A binder to this site on the ribonuclease VapC, from Pseudomonadota, faces a mixed chemical problem: it must cover nonpolar side chains on a largely helical surface while accommodating the acidic and basic residues around them. The binder examined here is a 118-residue nanobody. All structures and binding effects described are computed predictions, not measurements.

Target sequence: MTGITDRYLLDTNIWSALIRRTNAGLIKRFEGLERGRLALSPIVLGELQVGYYKGDRTPKRLAVIETIRTSSELLTINNRIADTYSQLRAQLEQAGTAIGPNDTWIAAEALHHKLVLVTDNVREFSRVPGLQVENWL

Starting nanobody: QWQLVESGGGLVQAGGSLRLSCTASGFSRIMYIMGWYRQTAGNEREWVAFITETGVPVYADSVKGRFTISRDNAKNTVYLQMNSLKPEDTAVYYCATQNVITKRPSSWGQGTPVTVSS

A model of the two together, with the target as the first chain:
Amino acid sequence: MTGITDRYLLDTNIWSALIRRTNAGLIKRFEGLERGRLALSPIVLGELQVGYYKGDRTPKRLAVIETIRTSSELLTINNRIADTYSQLRAQLEQAGTAIGPNDTWIAAEALHHKLVLVTDNVREFSRVPGLQVENWL
Amino acid sequence: QWQLVESGGGLVQAGGSLRLSCTASGFSRIMYIMGWYRQTAGNEREWVAFITETGVPVYADSVKGRFTISRDNAKNTVYLQMNSLKPEDTAVYYCATQNVITKRPSSWGQGTPVTVSS
Repeated sequence: MTGITDRYLLDTNIWSALIRRTNAGLIKRFEGLERGRLALSPIVLGELQVGYYKGDRTPKRLAVIETIRTSSELLTINNRIADTYSQLRAQLEQAGTAIGPNDTWIAAEALHHKLVLVTDNVREFSRVPGLQVENWL
Repeated sequence: QWQLVESGGGLVQAGGSLRLSCTASGFSRIMYIMGWYRQTAGNEREWVAFITETGVPVYADSVKGRFTISRDNAKNTVYLQMNSLKPEDTAVYYCATQNVITKRPSSWGQGTPVTVSS
């Protein structure tokens, strides 16, 4: 059973798969979530908004982006997240297992807030010590 | 988990106006928004208009320019202002929640009849 207390951070690829409706299992898992179970990284929100601004900017697309934001606890990048990020990045670089720059921030957010990161990039994020990772695809 | 109560239906002449209200209470599921469907006799329910918590409206093509959806978050109420009504707008109007991704309705009100006479 996904824990009653678990909170989730979905990366950009998982949100994109939801929006494109390309995976029925993902949709079913997502529709079962109650309000309060999702956190949203401002980095992920920014990546999703790039697609909106590059596209046709329709009310339907705006409704999707805004509903993602209002259905989630929007996180902030503050000094505590920066400290977690710096320790994580140093650790990964010293081990020769660095991950992408945006991914490092997202991982730091998940670590700091004790969130389960939902991603299809399990190989990369499994390099992050202490990070709980799930793939819903 | 939403409990939806709609009101404001009735009989009106073509060209007239009506304002529907829907007040929601209960639990919220993620990615669901509030709005309106309608159903004519012998047909499936069709979506009419929906609005996000922050006021972004989405309309069916058949009602654009004639209907305006709005919300009052303090009252947890969504309104449908229907202007320039036509006989083909005659239907039972249902307040509903809809998943913004799948567009599948989740919760329904009891329905409020609207009749537009020629």

Numbering is sequential along each chain and follows no antibody scheme. Each variant makes one substitution in the best design so far, initially the starting nanobody, and only improvements are carried forward.

The binder is first changed by Lys103Asp in CDR3, where the lysine lies near the like-charged target Lys60. What follows for predicted binding is no net effect. The aspartate forms salt bridges with target Arg21 and Lys60, but the cost of taking these charges out of water may cancel the gain. Lysine is retained.

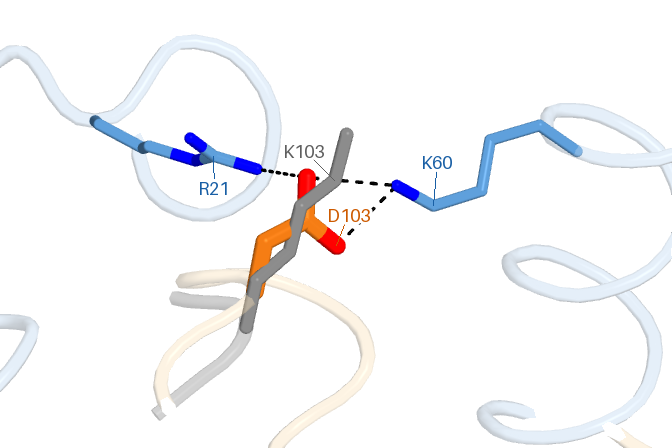
Lys103Asp, with the old side chain gray, the new one orange and target Arg21 and Lys60 blue. These views use one predicted model apiece and draw its polar contacts as dashes; the text follows the consensus of the predictions, so the two can differ.

Binder Thr102, also in CDR3, hydrogen-bonds to target Glu31. What is modeled in this case is Thr102Gly, and it appears to impair binding severely. No reliable bound structure emerges. Glycine has no hydroxyl to offer and makes the backbone more flexible, either of which could account for the loss.

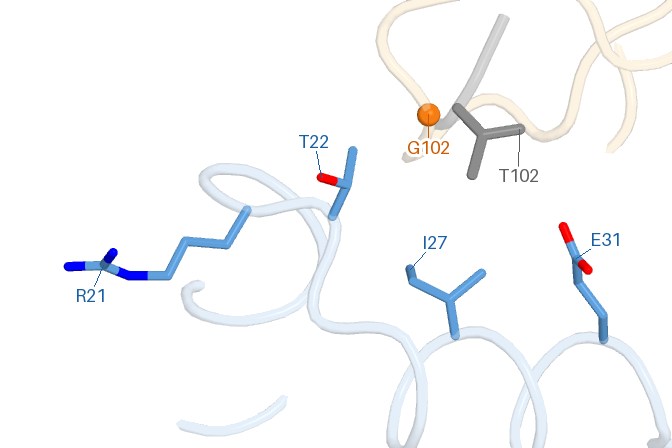
Thr102Gly, shown with target Arg21, Thr22, Ile27 and Glu31.

Ile101Tyr replaces a CDR3 residue that rests against target Leu18 and Arg21 and hydrogen-bonds to the latter through its backbone. This variant is predicted to bind far less avidly than the best design so far. Its placement on the target is uncertain; plausibly, the long, rigid phenol does not fit the space that isoleucine occupies.

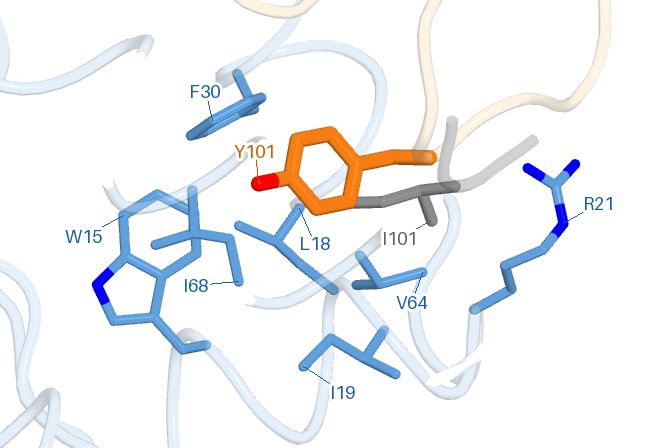
Ile101Tyr among target residues including Trp15, Leu18, Ile19 and Arg21.

In CDR1, binder Ile33 only grazes target Thr67. As a variant of the best design so far, Ile33Asn is computed to be a much weaker binder, with no well-defined complex. So slight a contact does not explain the result. Isoleucine may instead support the nanobody's own loops in a way that polar asparagine cannot.

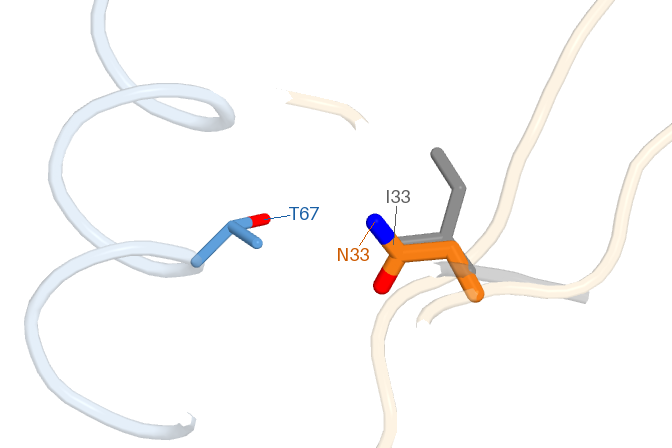
Ile33Asn beside target Thr67.

Binder Thr52 in CDR2 sits against target Ala63. If Thr52Gln is made, binding is expected to be poorer. The new contacts cannot be assigned with confidence, but a residue facing alanine closely approaches the target helix, and there may be too little room for the longer glutamine.

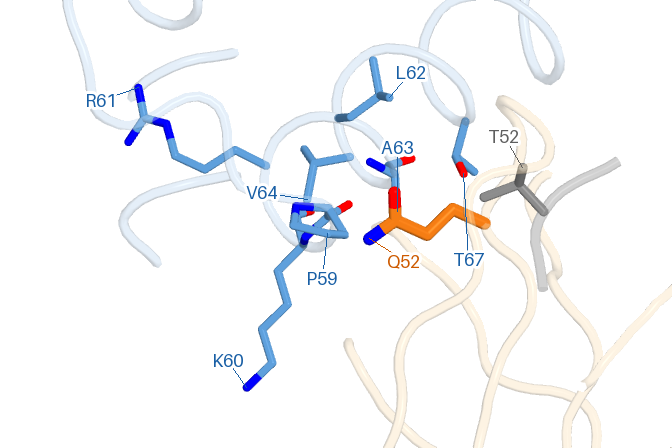
Thr52Gln laid onto the earlier design's pose, with target Pro59 through Val64 and Thr67.

The binder is next changed by Ile101Trp, again replacing the isoleucine that meets target Leu18 and Arg21. What follows is a large predicted impairment, and the binding geometry is left unresolved. Tryptophan is amply hydrophobic, so this result and that of tyrosine together suggest a limit on size or shape.

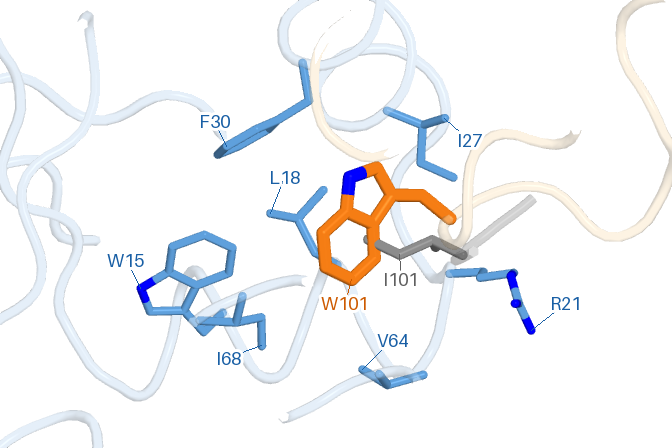
Ile101Trp among target residues including Trp15, Leu18, Arg21 and Phe30.

Binder Met31 in CDR1 lies against target Phe30, Thr67 and Ile68, with a backbone hydrogen bond to Ser71. Modeled here is Met31Phe, which appears to leave binding essentially unaffected. The ring keeps these interactions and adds packing with target Trp15, Leu38 and Ser71, but binder Ile30 loses contact with target Phe30 and Leu38. The two neighbors seem to compete for one surface, and methionine stays.

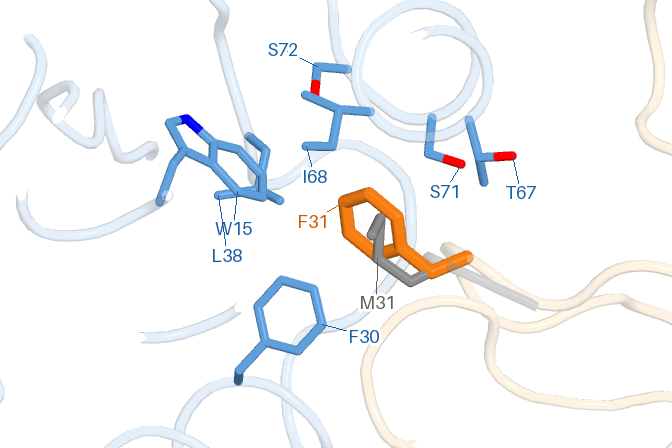
Met31Phe with target Trp15, Phe30, Leu38, Thr67, Ile68, Ser71 and Ser72.

Thr102Tyr exchanges the CDR3 threonine bonded to target Glu31 for another hydroxyl-bearing residue. The variant is expected to bind much less avidly than the best design so far, and it cannot be placed reliably. Tyrosine holds its hydroxyl far from the backbone, so, like glycine, it may be unable to reproduce threonine's short-range fit.

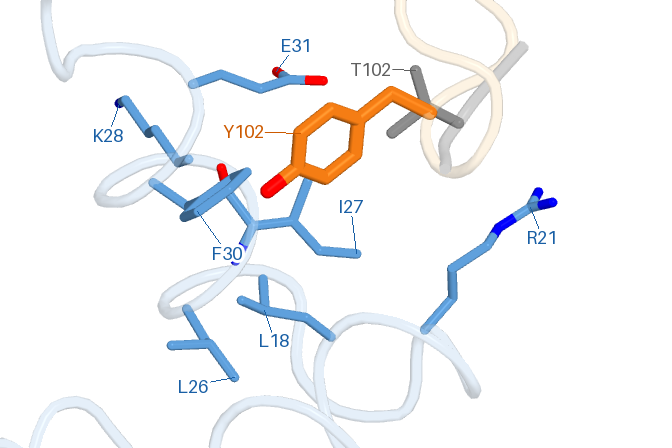
Thr102Tyr laid onto the earlier design's pose, near target residues including Arg21, Ile27 and Glu31.

Binder Thr54 in CDR2 hydrogen-bonds to target Glu66. As a variant of the best design so far, Thr54Ser is predicted to be a much stronger binder. Serine keeps the hydrogen bond, and binder Val56 now also contacts Glu66. Removing the methyl group may let the loop settle closer to the helix, although the visible change is small for so large an effect. Ser54 is carried forward.

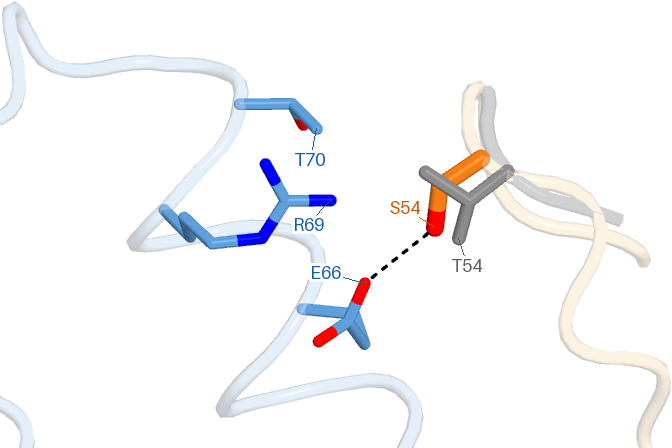
Thr54Ser with target Glu66, Arg69 and Thr70.

In the Ser54 design, binder Ile30 in CDR1 touches target Phe30, Leu33, Arg35 and Ser71. If Ile30Trp is made, binding is predicted to be poorer. Tryptophan keeps those partners, reaches target Leu38 and hydrogen-bonds to the Ser71 backbone. However, the backbones of binder Met31 and Ile101 lose their hydrogen bonds to target Ser71 and Arg21, respectively, and binder Glu53 loses its salt bridge to target Arg35. The bulky ring probably shifts the rest of the interface.

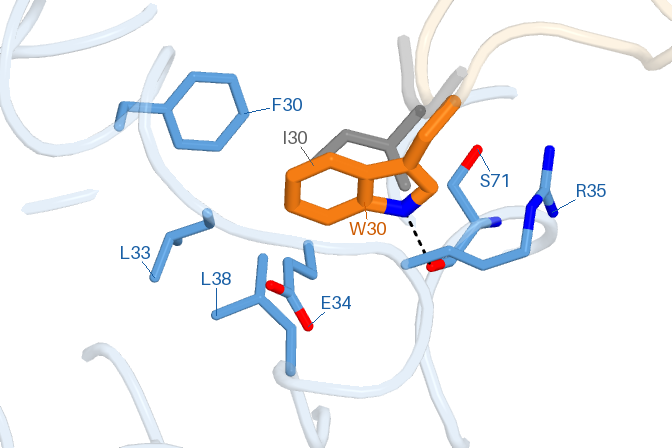
Ile30Trp with target Phe30, Leu33, Glu34, Arg35, Leu38 and Ser71.

The Ser54 binder is then changed by Lys103Asp; in this background, the lysine lies near the positive charge of target Arg21. What follows for computed binding is again no net effect. Salt bridges form with target Arg21 and Lys60, while Lys60 gains contact with binder Phe50 and loses it with Trp47 and Val58. This exchange may offset the better charge pairing, and the substitution is not kept.

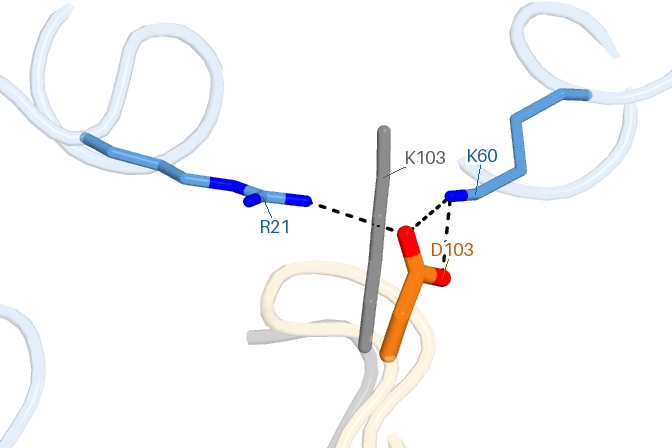
Lys103Asp in the Ser54 background, with target Arg21 and Lys60.

What is modeled next is Met31Leu, at the CDR1 position that now packs against target Phe30, Thr67, Ile68 and Ser71. It appears to enhance predicted binding. Leucine gives up packing with Ser71 but retains the other contacts and the backbone hydrogen bond. Elsewhere, binder Glu53 gains packing with target Thr70, as does binder Ile101 with target Arg21. Leucine's compact, branched shape may seat the loops better than methionine or phenylalanine does. Leu31 is carried forward with Ser54.

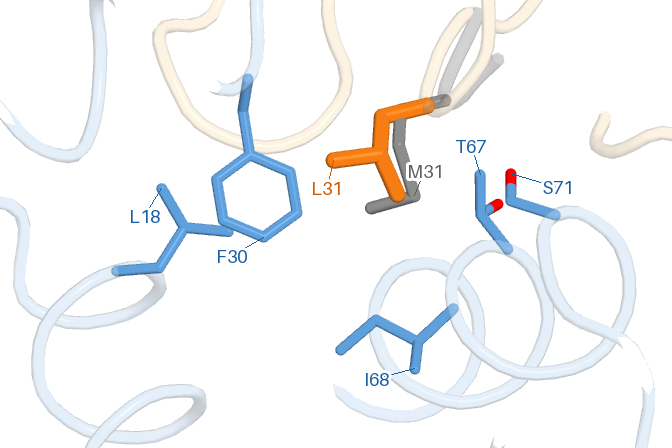
Met31Leu with target Leu18, Phe30, Thr67, Ile68 and Ser71.

Val100Asn alters a CDR3 residue nestled against target Val64 and Thr67. This variant is predicted to bind far less avidly than the best design so far, and it yields no dependable structure of the complex. A likely reason is that the amide must shed water on a largely nonpolar patch without adequate hydrogen bonds in return.

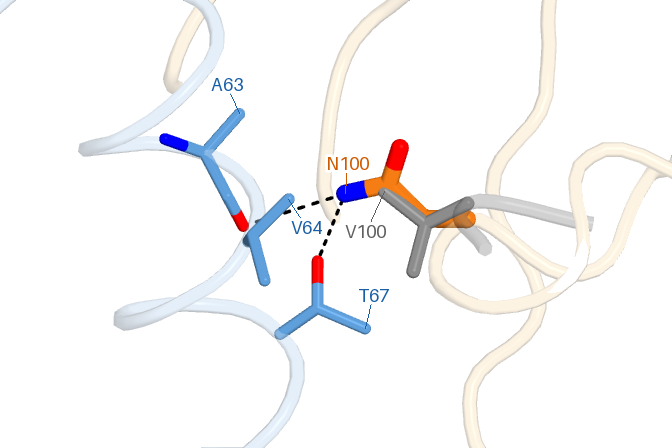
Val100Asn with target Ala63, Val64 and Thr67.

Binder Thr52 still rests on target Ala63. As a variant of the best design so far, Thr52Leu is computed to be a much weaker binder, of uncertain orientation. Since polar glutamine and nonpolar leucine both fare badly here, excess size is a more plausible common cause than polarity.

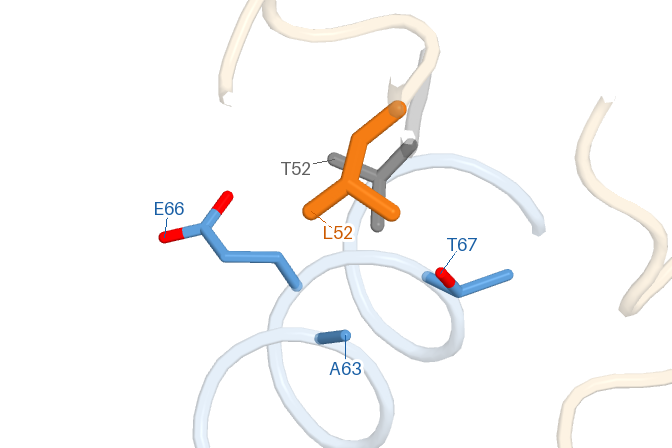
Thr52Leu with target Ala63, Glu66 and Thr67.

Binder Val58 in CDR2 contacts target Pro59 and Lys60. If Val58Glu is made, binding is expected to be far poorer. Glutamate loses Pro59 and only brushes Lys60, forming no salt bridge. Binder Ile30 gains packing with target Phe30 and a backbone-to-backbone hydrogen bond with Leu33, but these do not compensate. The position seems to rely on nonpolar contact with the proline ring and the hydrocarbon part of the lysine.

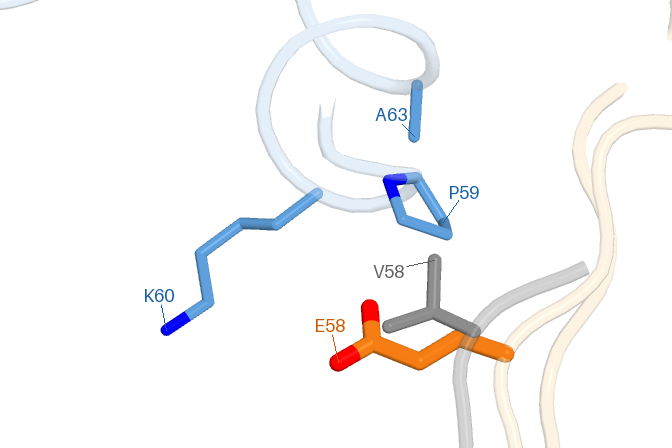
Val58Glu with target Pro59, Lys60 and Ala63.

The best design overall combines Thr54Ser and Met31Leu. It has a confidently modeled interface and is predicted to bind far better than the starting nanobody.

Final sequence: QWQLVESGGGLVQAGGSLRLSCTASGFSRILYIMGWYRQTAGNEREWVAFITESGVPVYADSVKGRFTISRDNAKNTVYLQMNSLKPEDTAVYYCATQNVITKRPSSWGQGTPVTVSS

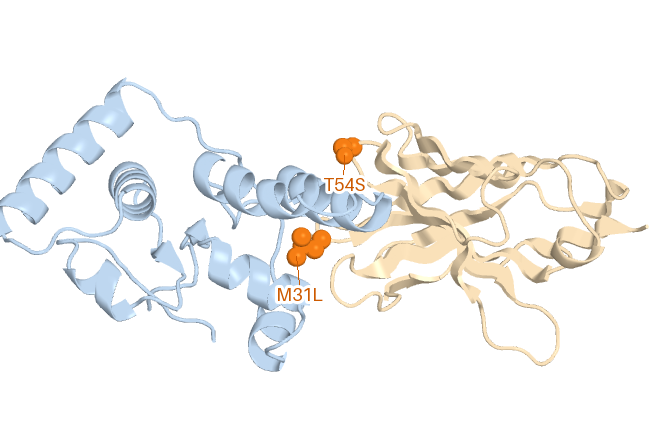
The final complex, with the target pale blue, the binder pale orange and the side chains of binder Leu31 and Ser54 as orange spheres.

Against this target, the predictions favor aliphatic side chains of moderate size at the nonpolar contacts. In CDR1, Ile30 covers target Leu33, Arg35 and Leu38, and Leu31 covers target Phe30, Thr67 and Ile68. In CDR3, Val100 meets target Val64 and Thr67, and Ile101 meets target Leu18, Ile19 and Arg21. Binder Val58 suits target Pro59 and Lys60, and binder Ile33 is worth preserving despite its marginal contact in the starting design.

Small hydroxyl-bearing residues are favored in CDR2, with Thr52 against target Ala63 and Ser54 bonded to target Glu66. Threonine is also preferred at binder position 102, although it is tested only in the starting background, and in the final model target Glu31 pairs with binder Arg104 instead. Binder Glu53 supplies another salt bridge, to target Arg35.

The predictions argue against large aromatic residues at binder positions 30, 101 and 102, glycine at 102, longer side chains at 52, and polar or charged replacements at 33, 58 and 100. Added contacts, such as the salt bridges of Asp103 or the wider packing of Phe31, bring no computed benefit in themselves. The favored substitutions are conservative ones that keep a residue's main interactions while letting other binder residues pack against the target.